The target is the molybdopterin synthase catalytic subunit from Haemophilus ducreyi.

Target sequence: MQQSVIEVQQAPFDQHAIYQWLSEPHSVGATTIFVGKVREMNLGDNVSGLYLEHYPAMTKKALQEIVNQARQRWELQRIAVIHRIGQLHTGDEIVLVGVSSAHRGDAYLANEFIMDYLKTKAPFWKRETTAEGERWIESRESDEQQLEKWR

Starting binder sequence: DYEEIFQLAYSLMYNLPRNPKKAAKLYKKLKKLVKKVGDKKLEKILKEMKKLLKYALKNPEGLEEKEDFLKYLFEVRDKLKKFRNAYERRARQ

This is the structural model for those sequences.
Amino acid sequence: MQQSVIEVQQAPFDQHAIYQWLSEPHSVGATTIFVGKVREMNLGDNVSGLYLEHYPAMTKKALQEIVNQARQRWELQRIAVIHRIGQLHTGDEIVLVGVSSAHRGDAYLANEFIMDYLKTKAPFWKRETTAEGERWIESRESDEQQLEKWR
Amino acid sequence: DYEEIFQLAYSLMYNLPRNPKKAAKLYKKLKKLVKKVGDKKLEKILKEMKKLLKYALKNPEGLEEKEDFLKYLFEVRDKLKKFRNAYERRARQ
């Protein structure tokens, strides 16, 4: 049974519970999990906070479309995409992408695909807090270039 | 300064569905900076931001739930991102 969980939430997520859910089907031979975090240093600047905002009318649909595209490309069992919003601080977890499949190659490729598109296409507003103040940030040209491997 | 332009434009677009009156104040500041620079591609993007602002001021309620408005907003943001990437690439040369 192919199932996906897509959540956008303020609260931290339980990585252990998510792993257990991803790996539960006996058909699963591989599970991958990526977790993004707020780093203390980003591009030479000290980062103390990351503010994330979204529009609920669009966010879950955009994430679901990315997941749907991954399922069109690979045979996958379970997928979890959990993204936090609101005010985060250095060391906080931001996002979890989990993929389980029969074979490790599909799990690795699908996880990377989902993250590459999430980083560039998800409709979040991101504002960093540094020693110099607050600044809006966007995906970089290098992030956009990663999408070319999936065309 | 192009970085000031970029930050004002992001703040403007963030506020468009949330606080159209604040977005209007930001637009006035942004327009002055864009005129000073004189970049035609940036002026075209500014015109699209003006269209969004005009709509938001006339229809200020429920914009965070209005998918057509939000889709256009993110299209304009993507155009600005592409402009910024191209500008930064040229600045390194």
């Amino acid at each position: 049974m192919q199932q996906s969980v897509i959540e956008v939430q303020q609260a931290p997520f339980d990585q252990h519970a998510i792993y257990q859910w991803l790996s539960e089907p006996h058909s699963v031979g591989a599970t991958t999990i990526f977790v993004g975090k707020v780093r203390e240093m980003n591009l030479g600047d000290n980062v103390s906070g990351l503010y994330l905002e979204h529009y609920p009318a669009m966010t879950k649909k955009a994430l679901q479309e990315i997941v749907n595209q991954a399922r069109q490309r690979w045979e996958l069992q379970r997928i979890a995409v959990i993204h936090r919003i609101g005010q985060l601080h250095t060391g906080d977890e931001i996002v979890l992408v989990g993929v389980s499949s029969a074979h490790r190659g599909d799990a690795y490729l699908a996880n990377e695909f989902i993250m590459d598109y999430l980083k560039t296409k998800a409709p979040f507003w991101k504002r960093e807090t540094t020693a110099e103040g607050e600044r809006w940030i966007e995906s970089r040209e290098s992030d956009e270039q990663q999408l070319e491997k999936w065309r | 300064d192009y970085e000031e332009i970029f930050q004002l434009a992001y703040s403007l677009m963030y506020n468009l569905p949330r606080n159209p009156k604040k977005a209007a104040k930001l637009y006035k500041k942004l327009k002055k900076l864009v005129k000073k620079v004189g970049d035609k591609k940036l002026e075209k993007i500014l015109k699209e931001m003006k269209k969004l602002l005009k709509y938001a001021l006339k229809n200020p309620e429920g914009l965070e739930e209005k998918e057509d408005f939000l889709k256009y907003l993110f299209e304009v943001r993507d155009k600005l991102k592409k402009f910024r990437n191209a500008y930064e690439r040229r600045a390194r040369q």

All structures and effects on binding described here are computed predictions, not measurements.

## Variant 1

The binder receives M49L, E64M and F74M. M49 has no lasting target contact, E64 touches target Y55, and F74 rests against target Y55, M58, P123 and W125. Predicted binding is slightly reduced, so the starting design stays. M64 still touches Y55, but M74 misses W125, suggesting that a flexible chain fills this site less well than a ring.

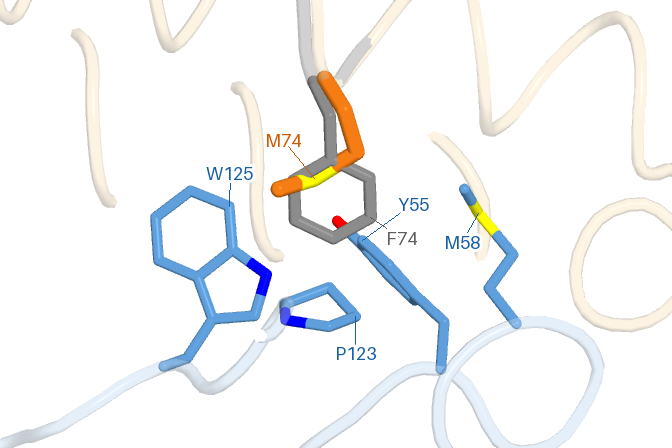
F74M beside target Y55, M58, P123 and W125, with the old side chain gray, the new one orange and target residues blue. Throughout, dashed lines are the polar contacts of just the one model drawn; the text follows the consensus of the predictions, so the two can differ.

## Variant 2

The swaps are S11F, Y14I and R89N. S11 hydrogen-bonds to target W136, Y14 lies against target E53, W125 and W136, and R89 forms a salt bridge with target E141. The predicted effect is negative. F11 only grazes W136, I14 loses E53, and N89 replaces the salt bridge with a hydrogen bond. Any of these losses could contribute.

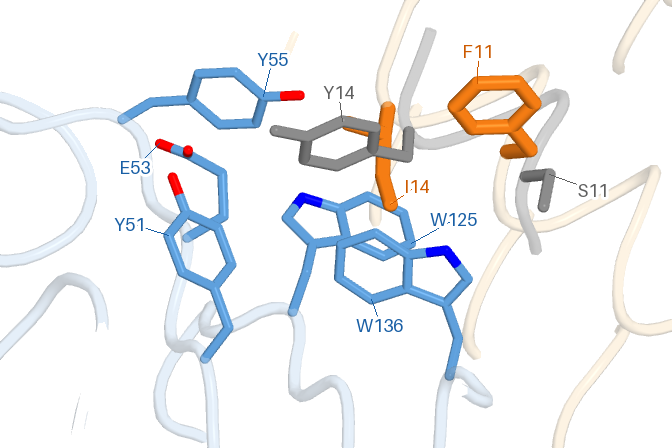
Y14I and S11F with target Y51, E53, Y55, W125 and W136.

## Variant 3

K22E, N85F and R90K come together. Of the old residues, only N85 steadily touches the target, at E141. Predicted affinity is higher, and this becomes the best design so far. F85 spreads across target S139, R140, E141 and E144, while E22 and K90 stay off the interface. The ring's broader packing is the likeliest cause, since even charged side chains offer carbon to rest against.

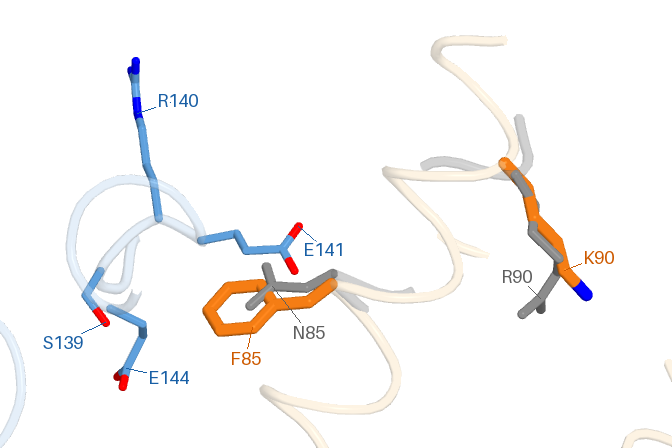
N85F and R90K with target S139, R140, E141 and E144.

## Variant 4

Y14F removes a hydroxyl from a residue now hydrogen-bonded to target Y51, and E64A shortens a loop residue touching target Y55. Predicted binding is essentially unchanged, and neither swap is kept. F14 retains the ring contacts and A64 still meets Y55, so the hydroxyl and carboxylate both appear dispensable.

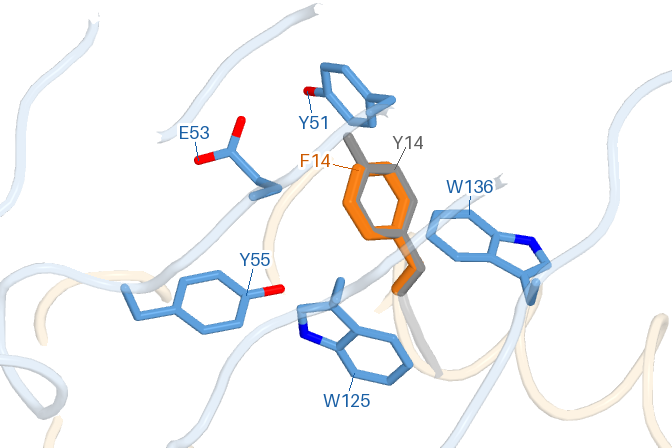
Y14F among target Y51, E53, Y55, W125 and W136.

## Variant 5

This variant combines R18F, E43K and F74M. R18 pairs with target E53, E43 is off the interface, and F74 sits among target Y55, M58, P123 and W125. The predicted effect is neutral, and the swaps are dropped. F18 trades the salt bridge for packing against Y55, and M74 again misses W125. New contacts, including binder L73 against Y55, may compensate.

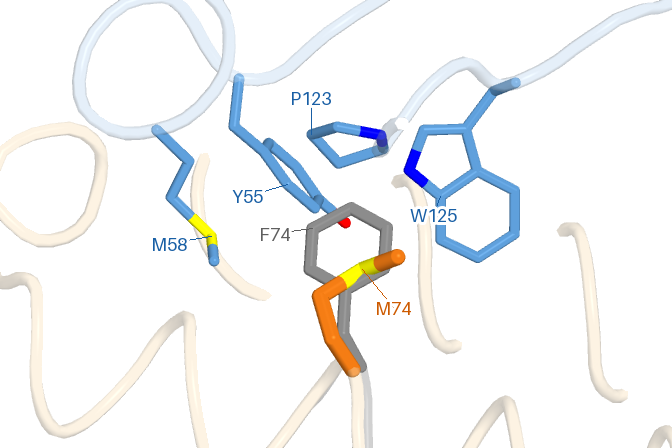
F74M with target Y55, M58, P123 and W125.

## Variant 6

R18F returns with E64Q, altering the binder's partners for target E53 and Y55, respectively. Predicted affinity stays level, and neither is adopted. F18 lies against both target residues, and Q64 keeps Y55. The salt bridge from R18 seems replaceable by aromatic packing.

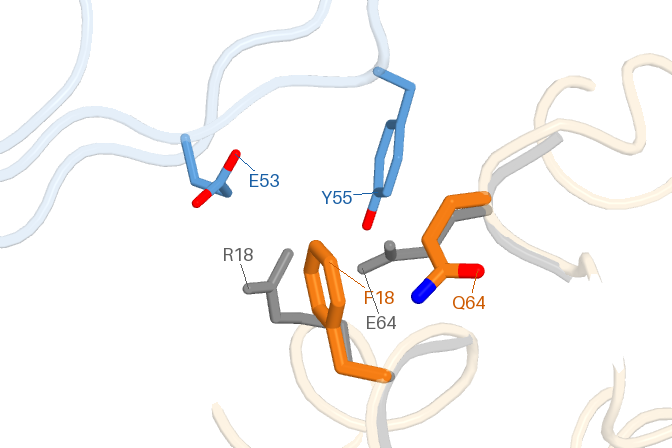
R18F and E64Q beside target E53 and Y55.

## Variant 7

E64W enlarges the loop residue on target Y55, while F85N removes the ring covering target S139, R140, E141 and E144. The result is expected to be a weaker binder. W64 adds target E53 and P56, but N85 reaches only E141. This supports the reading of variant 3, although the bulky tryptophan may also disturb nearby contacts.

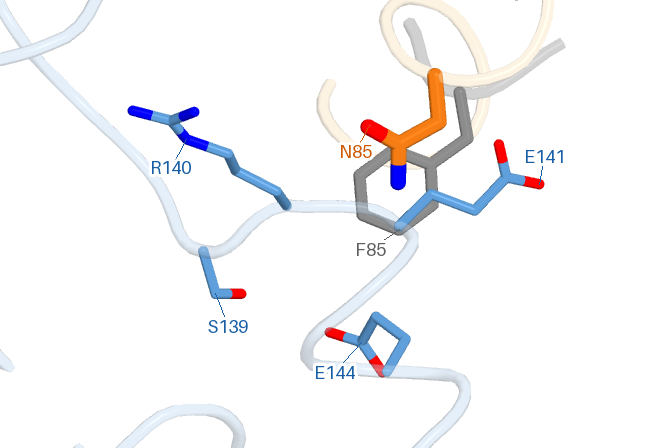
F85N with target S139, R140, E141 and E144.

## Variant 8

E64Q neutralizes the residue touching target Y55, and K90R restores an arginine outside the interface. Computed binding hardly moves, so variant 3 remains the best design so far. Q64 keeps its contact and R90 makes no steady one, again suggesting that charge at position 64 matters little.

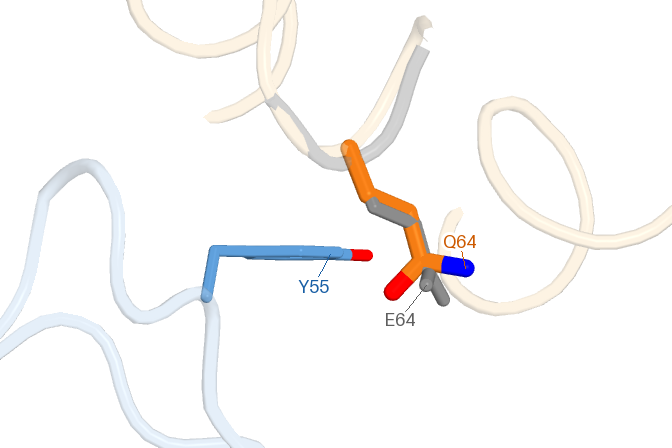
E64Q next to target Y55.

## Variant 9

The swaps are Y14F, K81R and A86S. Y14 contacts target Y51, E53, Y55, W125 and W136, K81 meets target E138, S139 and E144, and A86 has no regular partner. Predicted binding is unchanged, and none is retained. F14 loses Y51 but keeps both tryptophans, and R81 forms salt bridges with E138 and E144. Preserving ring and charge apparently suffices here.

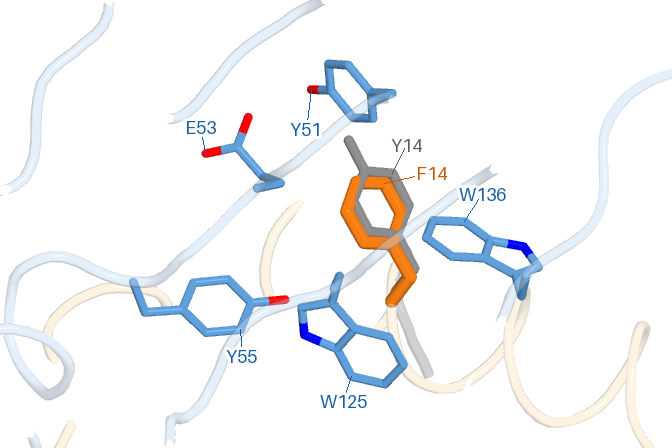
Y14F with target Y51, E53, Y55, W125 and W136.

## Variant 10

F74Y, R84Y and F85R all lie in the binder's fourth helix. F74 touches target Y55, M58, P123 and W125, R84 brushes target E138, and F85 covers target S139 to E141 and E144. The set is computed to be slightly favorable and is carried forward.

Y74 leaves Y55 but adds hydrogen bonds to W125 and the P123 backbone. R85 bonds to the S139 backbone and pairs with E144, while Y84 has no steady contact. Either group of polar bonds could explain the gain.

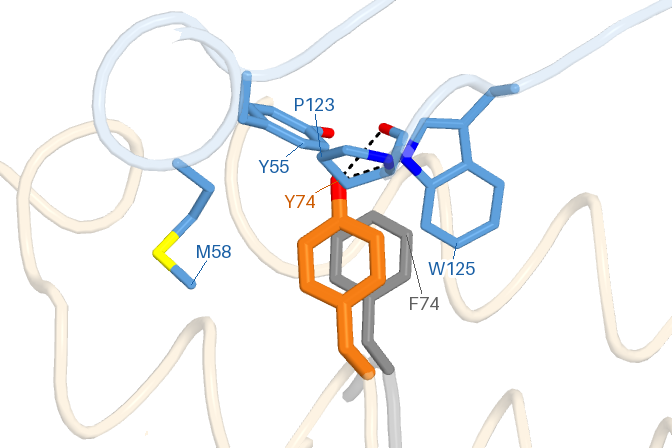
F74Y among target Y55, M58, P123 and W125.

## Variant 11

K71V changes a residue that only skims target M58, and R85I replaces the arginine bonded to target S139 and E144. Predicted binding is slightly improved, giving a new best design so far. V71 settles against M58, whereas I85 touches only target E141. Nonpolar packing on the methionine, along with renewed hydrogen bonds from binder K81 to target T120 and S139, may outweigh the losses.

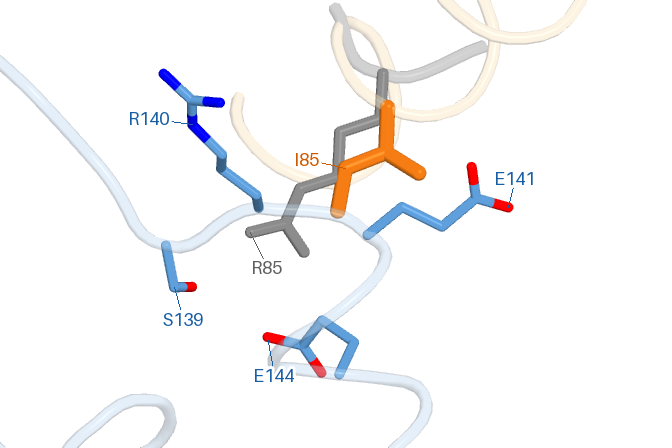
R85I with target S139, R140, E141 and E144.

## Variant 12

Y14F, Y74F and K81R are combined. Y14 lies on target E53, W125 and W136, Y74 hydrogen-bonds to target P123 and W125, and K81 links target T120, E138, S139 and E144. Predicted affinity is much lower.

F14 keeps its contacts, but F74 loses both hydrogen bonds. R81 loses T120, S139 and the E138 salt bridge, and approaches the positive target K121. Because Y14F and K81R are tolerated in variant 9, suspicion falls on Y74F, though arginine may fit less well in this setting.

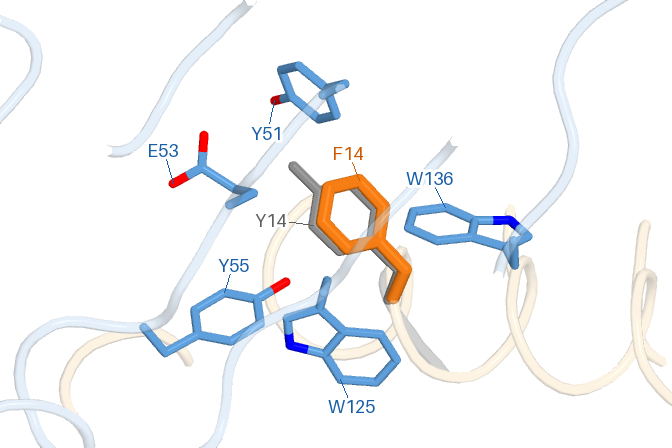
Y14F beside target Y51, E53, Y55, W125 and W136.

## Variant 13

Next come Y10N, E65I and L70R. Y10 rests on target W125 and W136 and hydrogen-bonds to target E138, E65 grazes target A57, and L70 lies against target Y55 and M58. The predicted effect is strongly negative. N10 loses E138, I65 has no stable partner, and R70 keeps leucine's neighbors. Removing a ring and placing a charge on a nonpolar patch are both plausible costs.

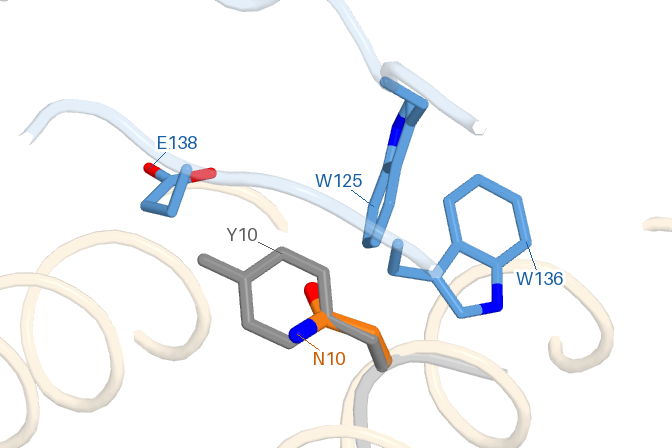
Y10N with target W125, W136 and E138.

## Variant 14

E64Q, at the contact with target Y55, is paired with Y84R, at a position without a steady partner. Predicted affinity is about the same, so variant 11 stays. Q64 still meets Y55 and R84 only brushes target W136, consistent with both positions being peripheral.

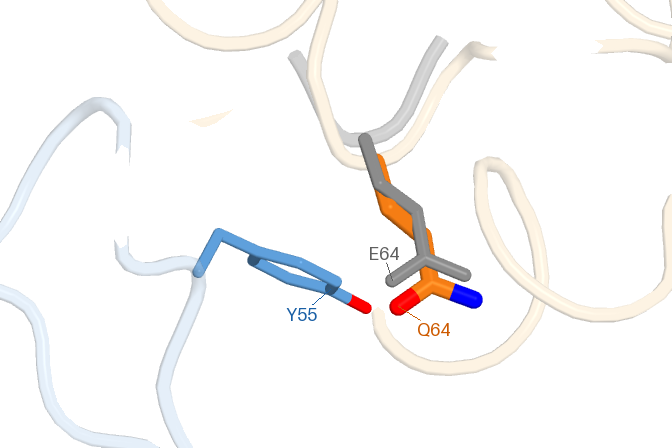
E64Q beside target Y55.

## Variant 15

The swaps are M13V, R77I and I85R. M13 and R77 both lean on target W125, R77 also bonds to the backbone of target F124, and I85 touches target E141. The combination is computed to be highly unfavorable. The binder cannot be placed reliably, so its new contacts are unknown. Since R85 is tolerated in variant 10, the shorter, branched residues at 13 and 77 are likelier causes.

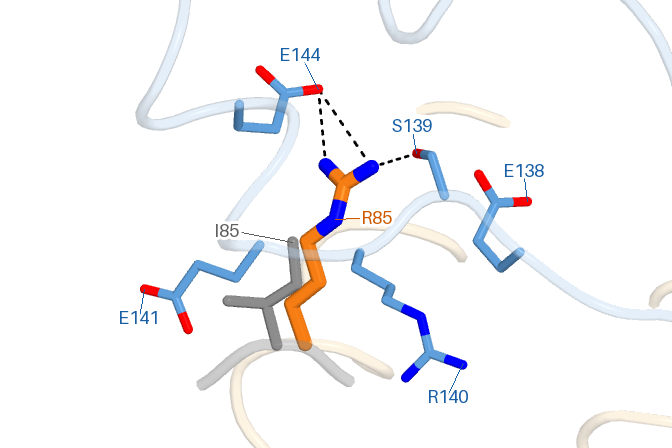
I85R with target E138, S139, R140, E141 and E144.

## Variant 16

E22K, away from the interface, accompanies Y74F and K81R. Y74 bonds to target P123 and W125, and K81 to target T120, E138, S139 and E144. This is expected to be a far weaker binder. F74 packs without hydrogen bonds, while R81 loses T120 and nears target K121, as does binder K82. The parallel with variant 12 implicates the shared pair of swaps without separating them.

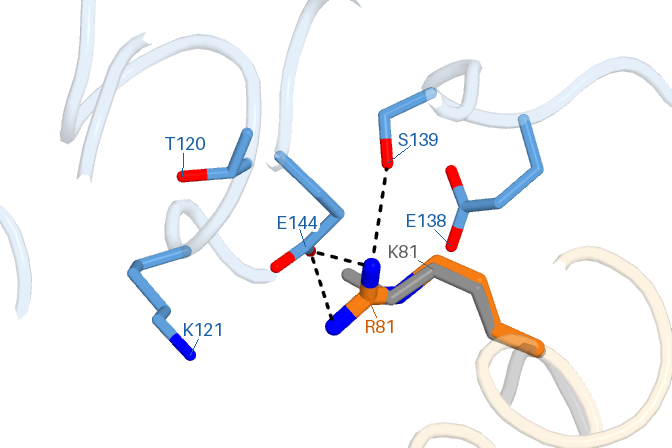
K81R among target T120, K121, E138, S139 and E144.

## Variant 17

Y10S, Y74M and K81L replace both tyrosines at positions 10 and 74, which touch target W125, and the lysine paired with target E138 and E144. Predicted binding is greatly reduced. S10 touches only target W136, M74 loses W125 and its hydrogen bonds, and L81 merely rests on E138. Lost aromatic packing and lost polar bonds probably both contribute.

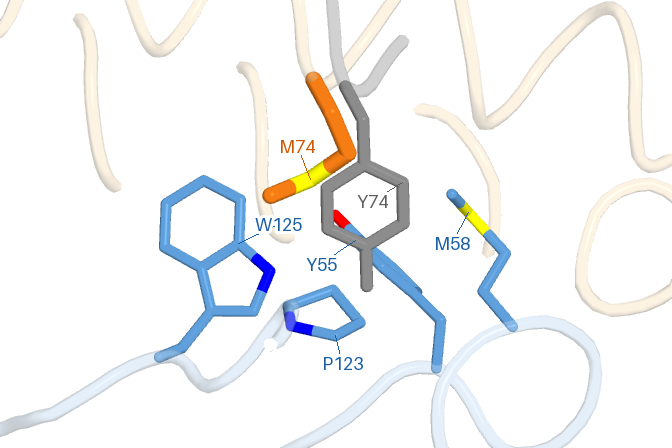
Y74M with target Y55, M58, P123 and W125.

## What the target favors

The best design overall is variant 11, with far higher predicted affinity than the start. It carries K22E, K71V, F74Y, R84Y, N85I and R90K.

Final binder sequence: DYEEIFQLAYSLMYNLPRNPKEAAKLYKKLKKLVKKVGDKKLEKILKEMKKLLKYALKNPEGLEEKEDFLVYLYEVRDKLKKFYIAYERKARQ

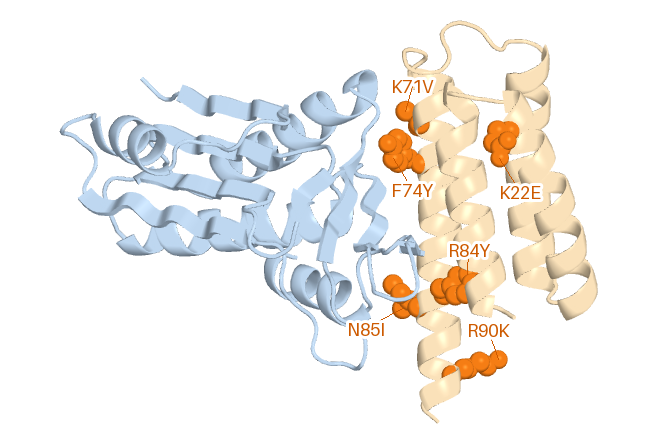
The final complex, with the target pale blue, the binder pale orange and side chains that differ from the start as orange spheres.

The predictions favor a binder that covers target W125 and W136, using aromatic rings at positions 10 and 14 supported by binder Q7, S11, M13 and R77. Around target M58, they favor nonpolar residues at binder positions 70 and 71, and a tyrosine at 74 that both packs and hydrogen-bonds. Binder K81 and R89 complement the acidic patch of target E138, E141 and E144. Position 85 accepts phenylalanine, arginine or isoleucine, while 18, 64 and 84 tolerate some variety.

Because the swaps come in groups, individual roles remain inferences. The predictions argue against small residues at 10, branched replacements at 13, 14 or 77, a positive charge at 70 and asparagine at 85. Their most consistent warning is against losing Y74 and K81 together.